Side-chain changes in a nanobody directed at an Alicyclobacillus DUF6504 family protein

Target, the DUF6504 protein or one domain of it: MSRILHRSIEILEFASDGFTPRVFQDRGVIRVITDLIDRWAESGDWLNGERDRWVFRILTEDMSVFDIERVEEPVLGAETRSTAVDPVRYGVRWYLYRVWD

Starting nanobody (VHH): QVQLVETGGGLVQAGGSLRLSCATSGFTSSIYIEGWYRQAPGKERELVASILSSGRIKYADSVKGRFTISRDNAKNTISLEMNSLKPDDTAVYYCNIRLLGRGVTTNWGQGTQVTVSS

In silico complex, binder last:
Amino acid sequence: MSRILHRSIEILEFASDGFTPRVFQDRGVIRVITDLIDRWAESGDWLNGERDRWVFRILTEDMSVFDIERVEEPVLGAETRSTAVDPVRYGVRWYLYRVWD
Amino acid sequence: QVQLVETGGGLVQAGGSLRLSCATSGFTSSIYIEGWYRQAPGKERELVASILSSGRIKYADSVKGRFTISRDNAKNTISLEMNSLKPDDTAVYYCNIRLLGRGVTTNWGQGTQVTVSS
């Protein structure tokens, strides 16, 4: 059973590979990731504005199971892929997508 | 189909010991969390102890130092050794397995009563 949360989070620490999250903050609560259960890439529905993303299914210290997402999204001032006077800029955003309970 | 069979419950005097066992079968996932939960009348079900397939263990604060969870991979069983039992430990104890991976599922045993008399 799962619940969709889909809210922005901040990764506070990465594993030595610089890619796998180890610690994140969700609405002021710091959560420590103890295990990576699985990792996969998902194609976005580009016709509906969804970007490709990496999904990480993780276990936290309290044995909770979450899916978190890493998404490359246009940053402030980039409203379409190629429309601004300035070049489109991309940043990495992280989301707490789903809890498994 | 996942099957969970608890044994070992019963009546014991305060300060006594019990061992619960749970035989698990009917799954093939390599990543899973097995554990024991308990529920006293009028209370929410609460975690007692859990063990990850890799061997990492967590205990509820209320049972640390008194209870020990273990796994016998050859017999596909987990056990809960309960020592220094208190009346507050009285509850129905449920074996649980959470299968992780491509899908996440939670499976419960039928429960076994533990009653600790003063």

The site lay on the target's strands and adjoining loops, where hydrophobic I37, L59, M63 and W100 sat among polar T34, D35 and R57. The binder approached it with all three CDR loops. Residues are numbered sequentially along each chain, without an antibody numbering scheme. All structures were computed, so every effect on binding is a prediction rather than a measurement. Each trial changed the template, meaning the best design up to that point.

Trial 1 evaluated I33→L in CDR1, which was predicted to hurt binding severely. The binder's I33 had packed against target L59 and M63, whereas the leucine variant could not be placed reliably. The two side chains are equal in size but branch differently, suggesting that this hydrophobic patch was sensitive to shape.

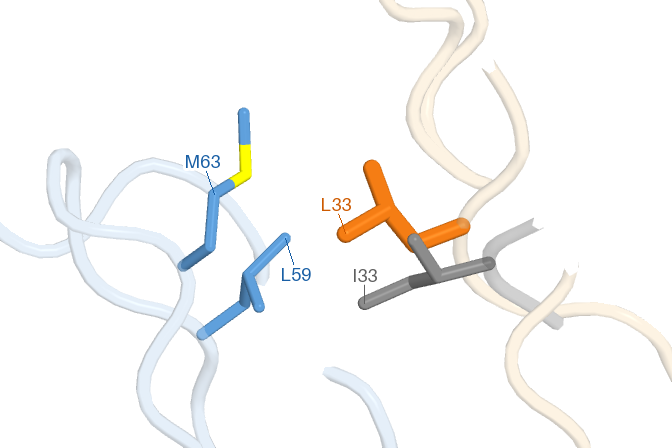
I33→L beside target L59 and M63, with the old side chain gray, the new one orange and target residues blue. The close-ups each come from a single predicted structure, whose polar contacts are dashed; only those that persist from model to model count as bonds in the text.

In trial 2, G103→P in CDR3 made the predicted interaction stronger and was carried forward. The glycine had only grazed target R57, and the proline made no consistent contact, but the binder's neighboring R102 gained packing against target W40. Proline restricts the backbone and may have held the loop in a favorable shape.

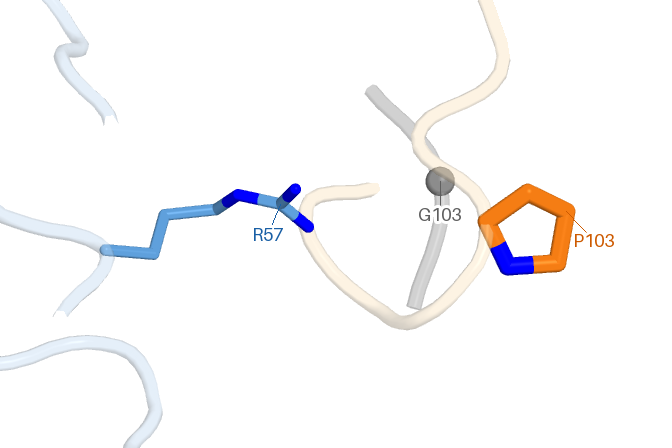
G103→P near target R57.

Trial 3 combined I33→T in CDR1 with R102→S in CDR3 and was predicted to give a much poorer binder. In the template, I33 rested on target M63 and R102 on target W40; the variant had no dependable pose. Both replacements were smaller and offered less packing surface, but their effects could not be separated.

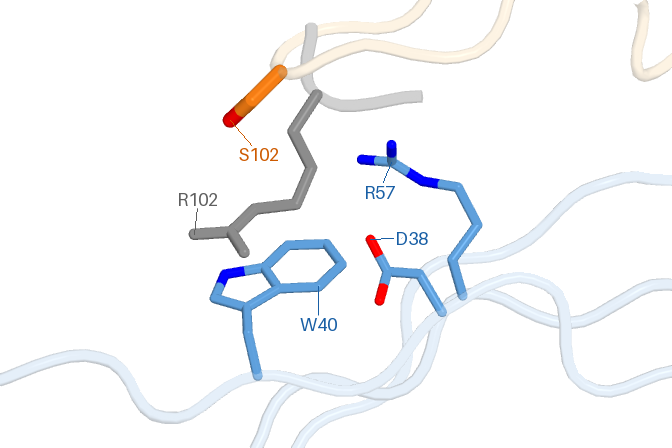
R102→S, laid onto the template's pose, with target D38, W40 and R57.

In trial 4, the computed consequence of S50→G and K58→Y in CDR2 was a large gain in binding, and this design became the template. Binder position 50 brushed target M63 both before and after. The lysine had hydrogen-bonded to the backbone of target D62, while the tyrosine packed along E61, D62 and M63, plausibly because its broad ring could cover that loop. The binder's I33, L47 and L52 gained packing on target L59, M63 and D35, respectively, although its L100 lost target V65. This trial alone could not apportion the credit.

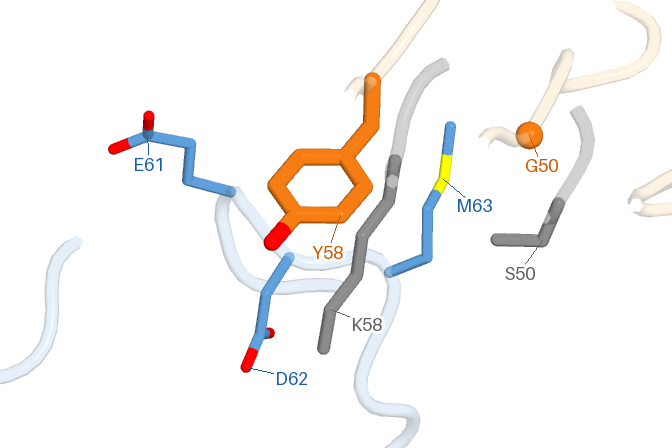
K58→Y and S50→G with target E61, D62 and M63.

Trial 5 tested R56→T in CDR2 with R102→F in CDR3, which greatly hurt predicted binding. The binder's R56 had formed a salt bridge with target D35, hydrogen-bonded to T34 and the backbone of T60 and E61, and packed on D35 and M63. Threonine only skimmed D35 and M63. The binder's R102 had paired with target D38 and lain against W40, whereas phenylalanine merely grazed target R57. Losing positive charge beside either aspartate could have contributed.

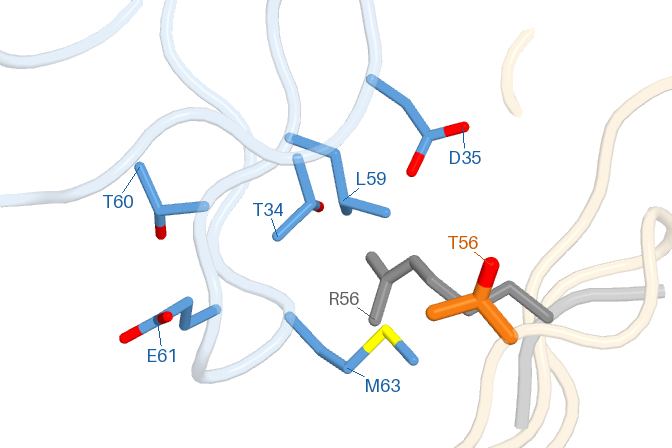
R56→T with target T34, D35, L59, T60, E61 and M63.

In trial 6, I33→L in CDR1 together with L100→M in CDR3 made the modeled interaction far weaker. The original residues had packed on target L59 and M63 and on target I37, respectively, and no reliable complex emerged after the changes. Because I33→L had been unfavorable alone on an earlier template, the result said little about methionine.

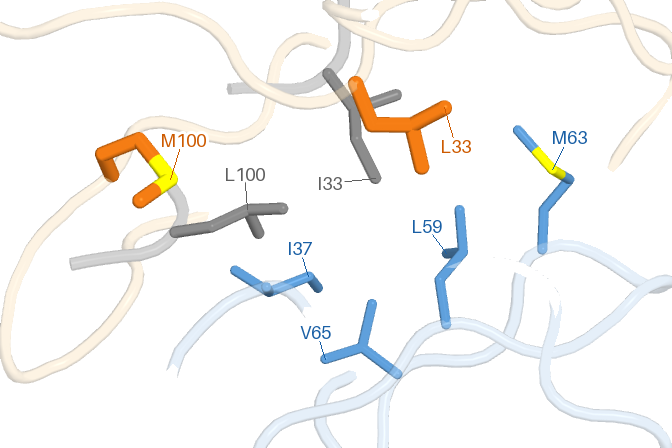
L100→M and I33→L with target I37, L59, M63 and V65.

In trial 7, R98→I in CDR3 was predicted to leave a much poorer binder. The arginine had donated a hydrogen bond to the backbone of target M63, and without it the binder's placement was uncertain. An isoleucine side chain has neither the reach nor the donor groups to make that bond.

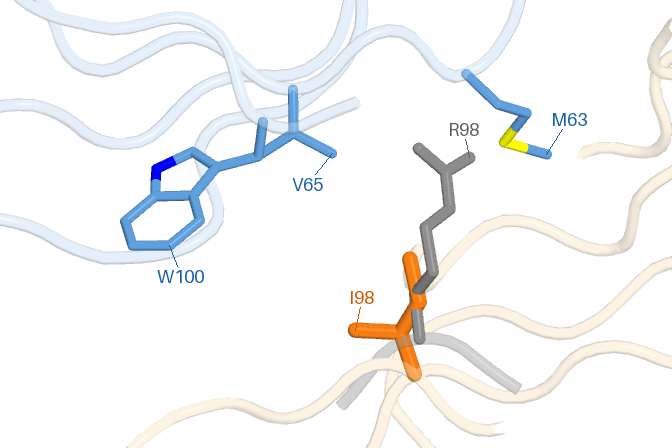
R98→I, laid onto the template's pose, with target M63, V65 and W100.

For trial 8, the reversion Y58→K in CDR2 brought a large computed loss of binding. Where tyrosine had covered target E61, D62 and M63, lysine packed only on M63. The binder's R56 also lost its hydrogen bonds to the target's T60 and E61 backbone and its packing on M63. Since G50 was still present, the comparison showed that the tyrosine mattered in its own right, perhaps partly by supporting R56.

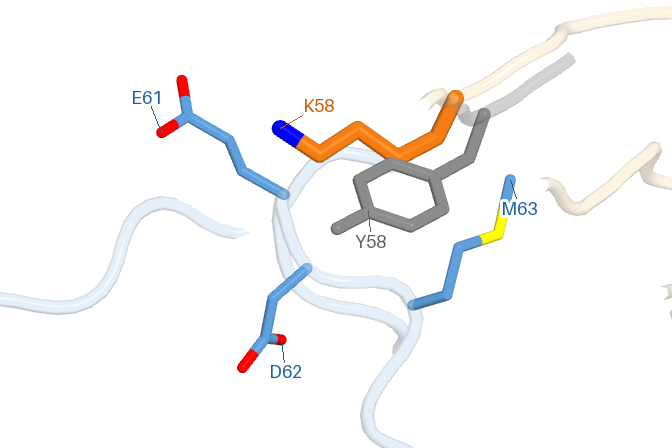
Y58→K with target E61, D62 and M63.

Trial 9 examined S54→T in CDR2, which neither helped nor hurt predicted binding appreciably and was not retained. The serine had no consistent target contact, and the threonine only brushed target D35. An extra methyl group apparently mattered little at this edge of the interface.

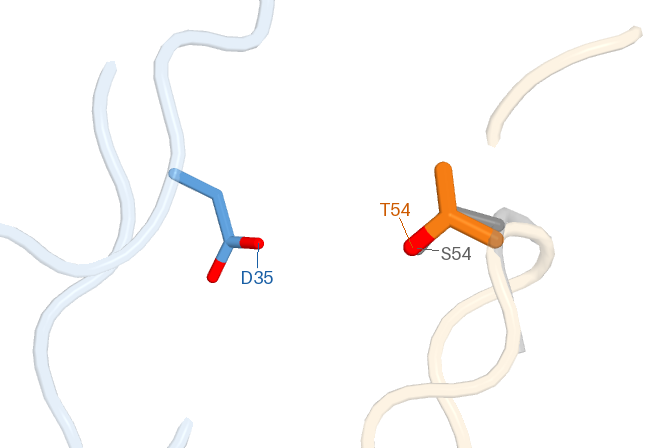
S54→T near target D35.

In trial 10, I51→N in CDR2 with R98→Q in CDR3 made the predicted interaction much weaker. The binder's I51 had lightly touched target M63, and its R98 had bonded to that residue's backbone; the variant gave no trustworthy pose. Glutamine can donate hydrogen bonds but is shorter than arginine and uncharged. The polar replacement at 51 might equally have disturbed the nanobody's own packing.

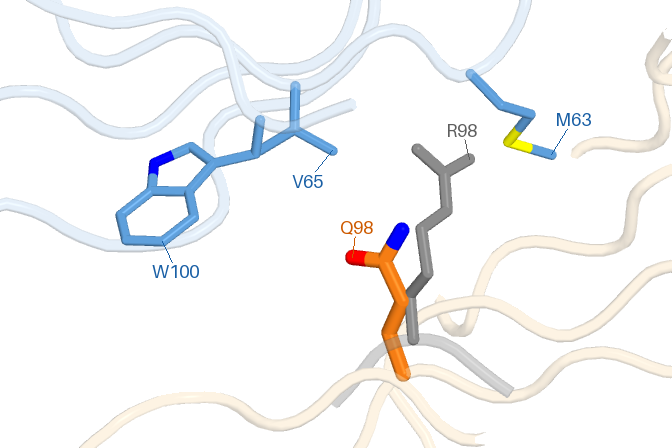
R98→Q, laid onto the template's pose, with target M63, V65 and W100.

In trial 11, Y58→R in CDR2 was predicted to yield a far poorer binder. The arginine packed on target E61 and M63 and bonded to the E61 backbone, but lacked the tyrosine's contact with D62. The binder's L100 regained target V65, while L52 lost target D35 and R56 lost its bonds to the T60 and E61 backbone. Together with the lysine result, this suggested that a ring suited the acidic loop better than a flexible positive side chain.

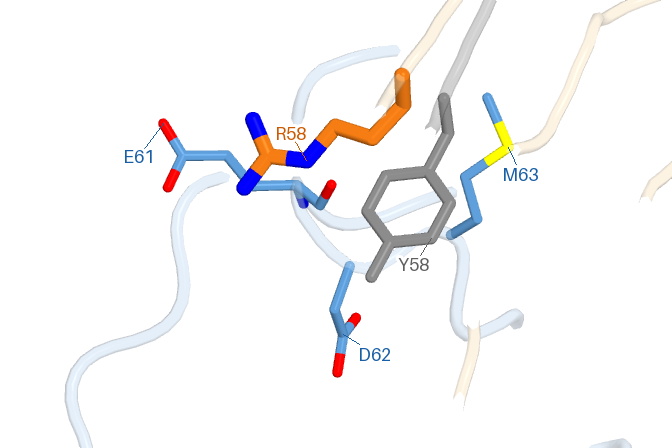
Y58→R with target E61, D62 and M63.

In trial 12, the modeled consequence of V104→A in CDR3 was a large loss of binding. Valine had packed against target R57 and W100, and the smaller alanine kept only W100. The binder's P103 lost its own contact with W100, and R56 in CDR2 lost its bonds to the target backbone. The valine's bulk may therefore have helped seat the whole binder.

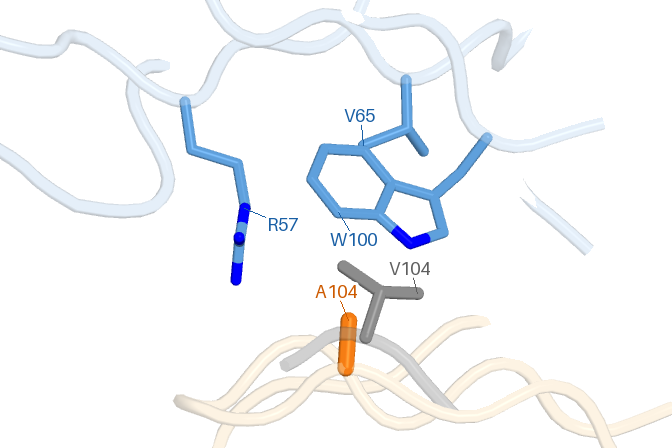
V104→A with target R57, V65 and W100.

Trial 13 paired I31→L in CDR1 with L52→P in CDR2, which hurt predicted binding badly. Binder position 31 went from packing on target I37 to grazing it, and position 52 traded target D35 and L59 for M63. The binder's R56 gained packing on target T34 but lost M63 and its bonds to the T60 and E61 backbone. Proline may have distorted CDR2, although neither change was tested alone.

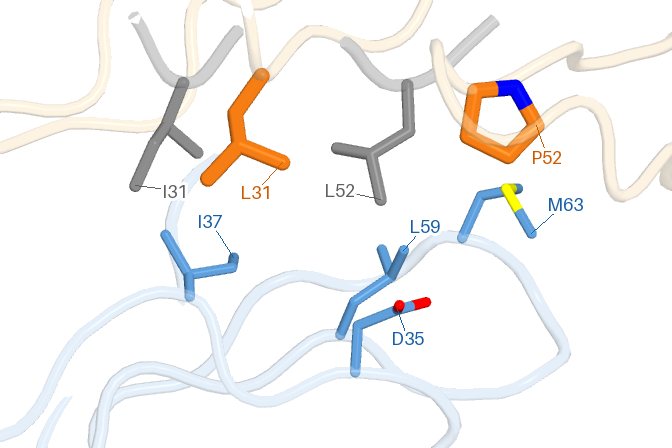
L52→P and I31→L with target D35, I37, L59 and M63.

In trial 14, L52→E in CDR2 made the computed interaction far weaker. The leucine had packed against target D35 and L59, and the glutamate variant had no well-defined pose. A carboxylate there would probably be partly buried against L59 and repelled by D35.

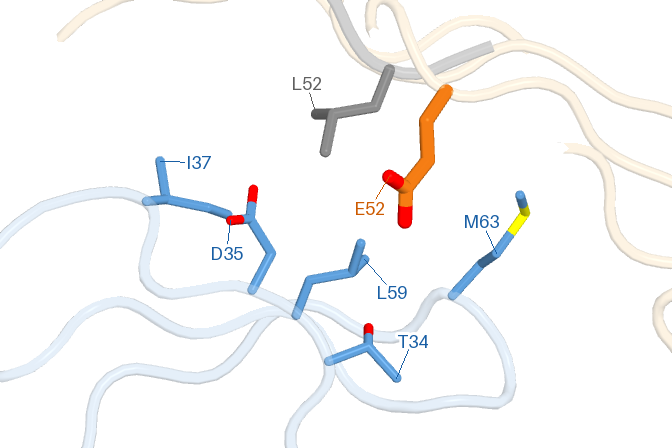
L52→E with target T34, D35, I37, L59 and M63.

In trial 15, L52→G with I57→E, both in CDR2, was predicted to leave a much poorer binder. Glycine gave up the packing on target D35 and L59 and only skimmed M63, as binder position 57 did before and after. The binder's R56 gained packing on target T34 but again lost its backbone partners, and P103 lost target W100. A gap left by the leucine was a plausible cause, though the added negative charge could also have contributed.

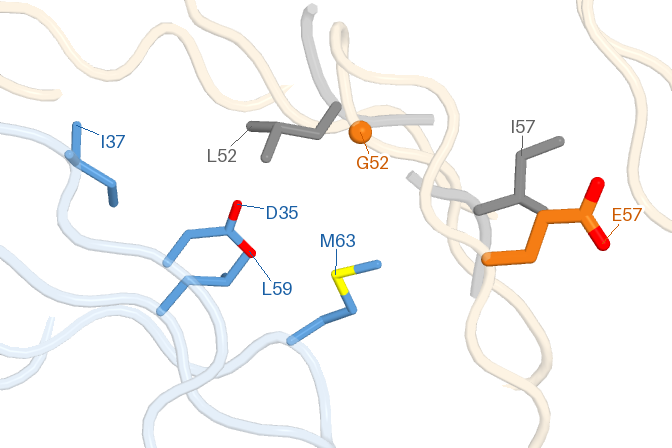
L52→G and I57→E with target D35, I37, L59 and M63.

For trial 16, L100→N in CDR3 produced a large predicted loss of binding. The binder's leucine had rested on target I37, and the asparagine variant could not be positioned with confidence. A polar amide was probably a poor partner for that hydrocarbon side chain.

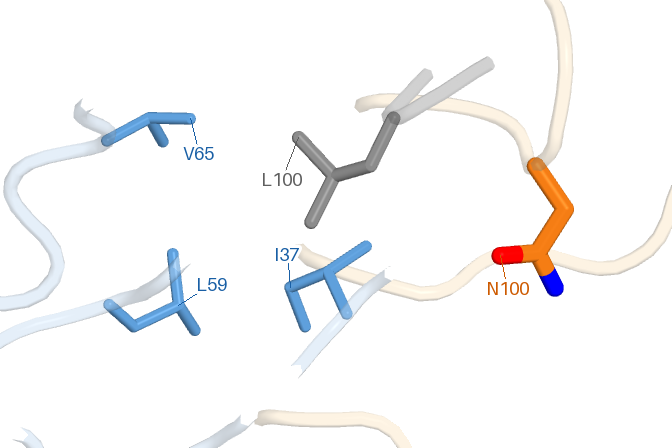
L100→N, laid onto the template's pose, with target I37, L59 and V65.

Trial 17 evaluated S29→Y with I31→S in CDR1, which helped predicted binding, and both changes were carried forward. Neither serine nor tyrosine at binder position 29 contacted the target consistently. Position 31 went from packing on target I37 to brushing it, while the binder's L52 gained target M63. These contacts did not clearly explain the improvement, and neither change was isolated.

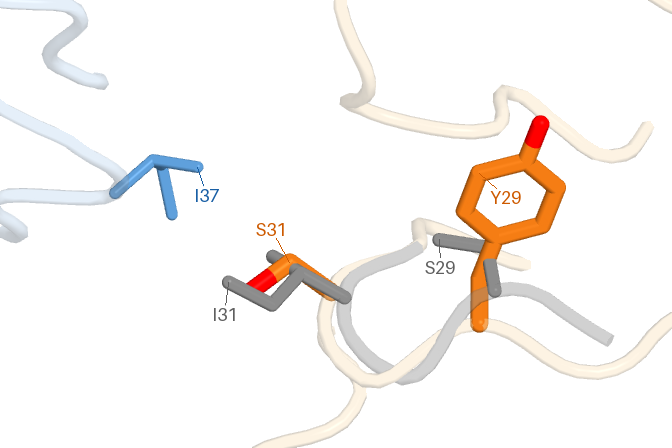
I31→S and S29→Y with target I37.

In trial 18, R56→N in CDR2 with R102→W in CDR3 made the predicted interaction much weaker, and no reliable pose remained. The binder's R56 had linked target T34, D35 and the T60 and E61 backbone while packing on E61 and M63. Its R102 had engaged target D38 and W40. Neither neutral replacement could form a salt bridge, but the individual effects were again unresolved.

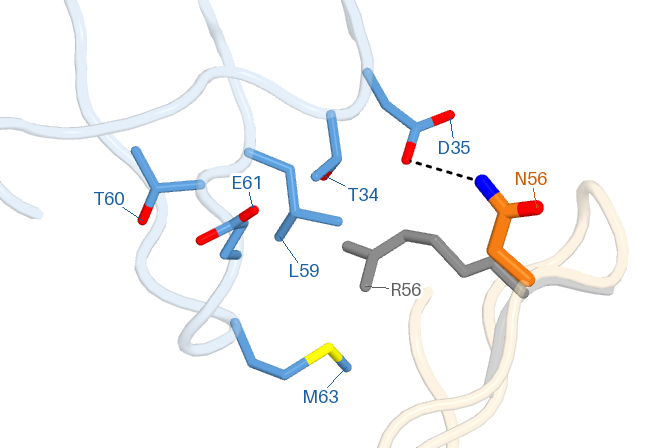
R56→N with target T34, D35, L59, T60, E61 and M63.

The best design came from trial 17 and carried S29→Y, I31→S, S50→G, K58→Y and G103→P. Its interface was modeled with confidence, and it was predicted to bind far better than the starting nanobody.

Final sequence: QVQLVETGGGLVQAGGSLRLSCATSGFTYSSYIEGWYRQAPGKERELVAGILSSGRIYYADSVKGRFTISRDNAKNTISLEMNSLKPDDTAVYYCNIRLLGRPVTTNWGQGTQVTVSS

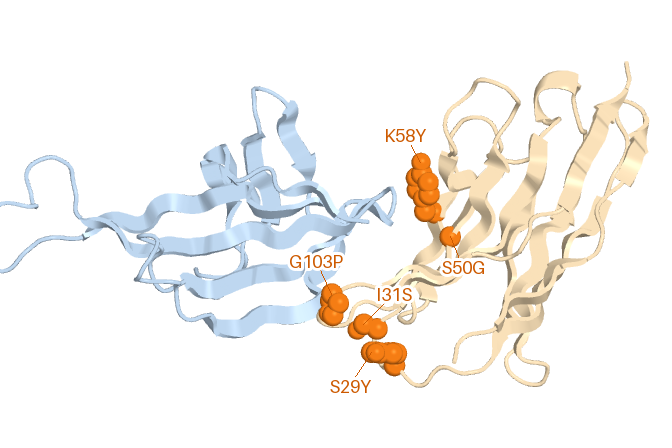
The final complex, with the target pale blue, the binder pale orange and side chains that differ from the start as orange spheres.

Overall, the predictions favored closely fitted hydrophobic side chains over the target's nonpolar surface: binder I33 and L52 on target L59 and M63, binder L100 on target I37, and binder V104 on target R57 and W100. They favored tyrosine at binder position 58, across the target's E61 to M63 loop, and proline at 103, next to the G101 backbone bond with target R57. Arginine was preferred at binder position 98, which reached the target backbone, at W100 in the final model. Arginines 56 and 102 paired with target D35 and D38 and also appeared important, although they were only replaced alongside other changes.

The predictions disfavored different branching at binder position 33, an acid at 52, lysine or arginine at 58, a short nonpolar residue at 98, a polar amide at 100 and a smaller residue at 104. Several unfavorable variants also broke the bonds from binder R56 to the target's T60 and E61 backbone, which made that link worth preserving. Room for variation appeared at the margins, at binder positions 29, 31 and 54.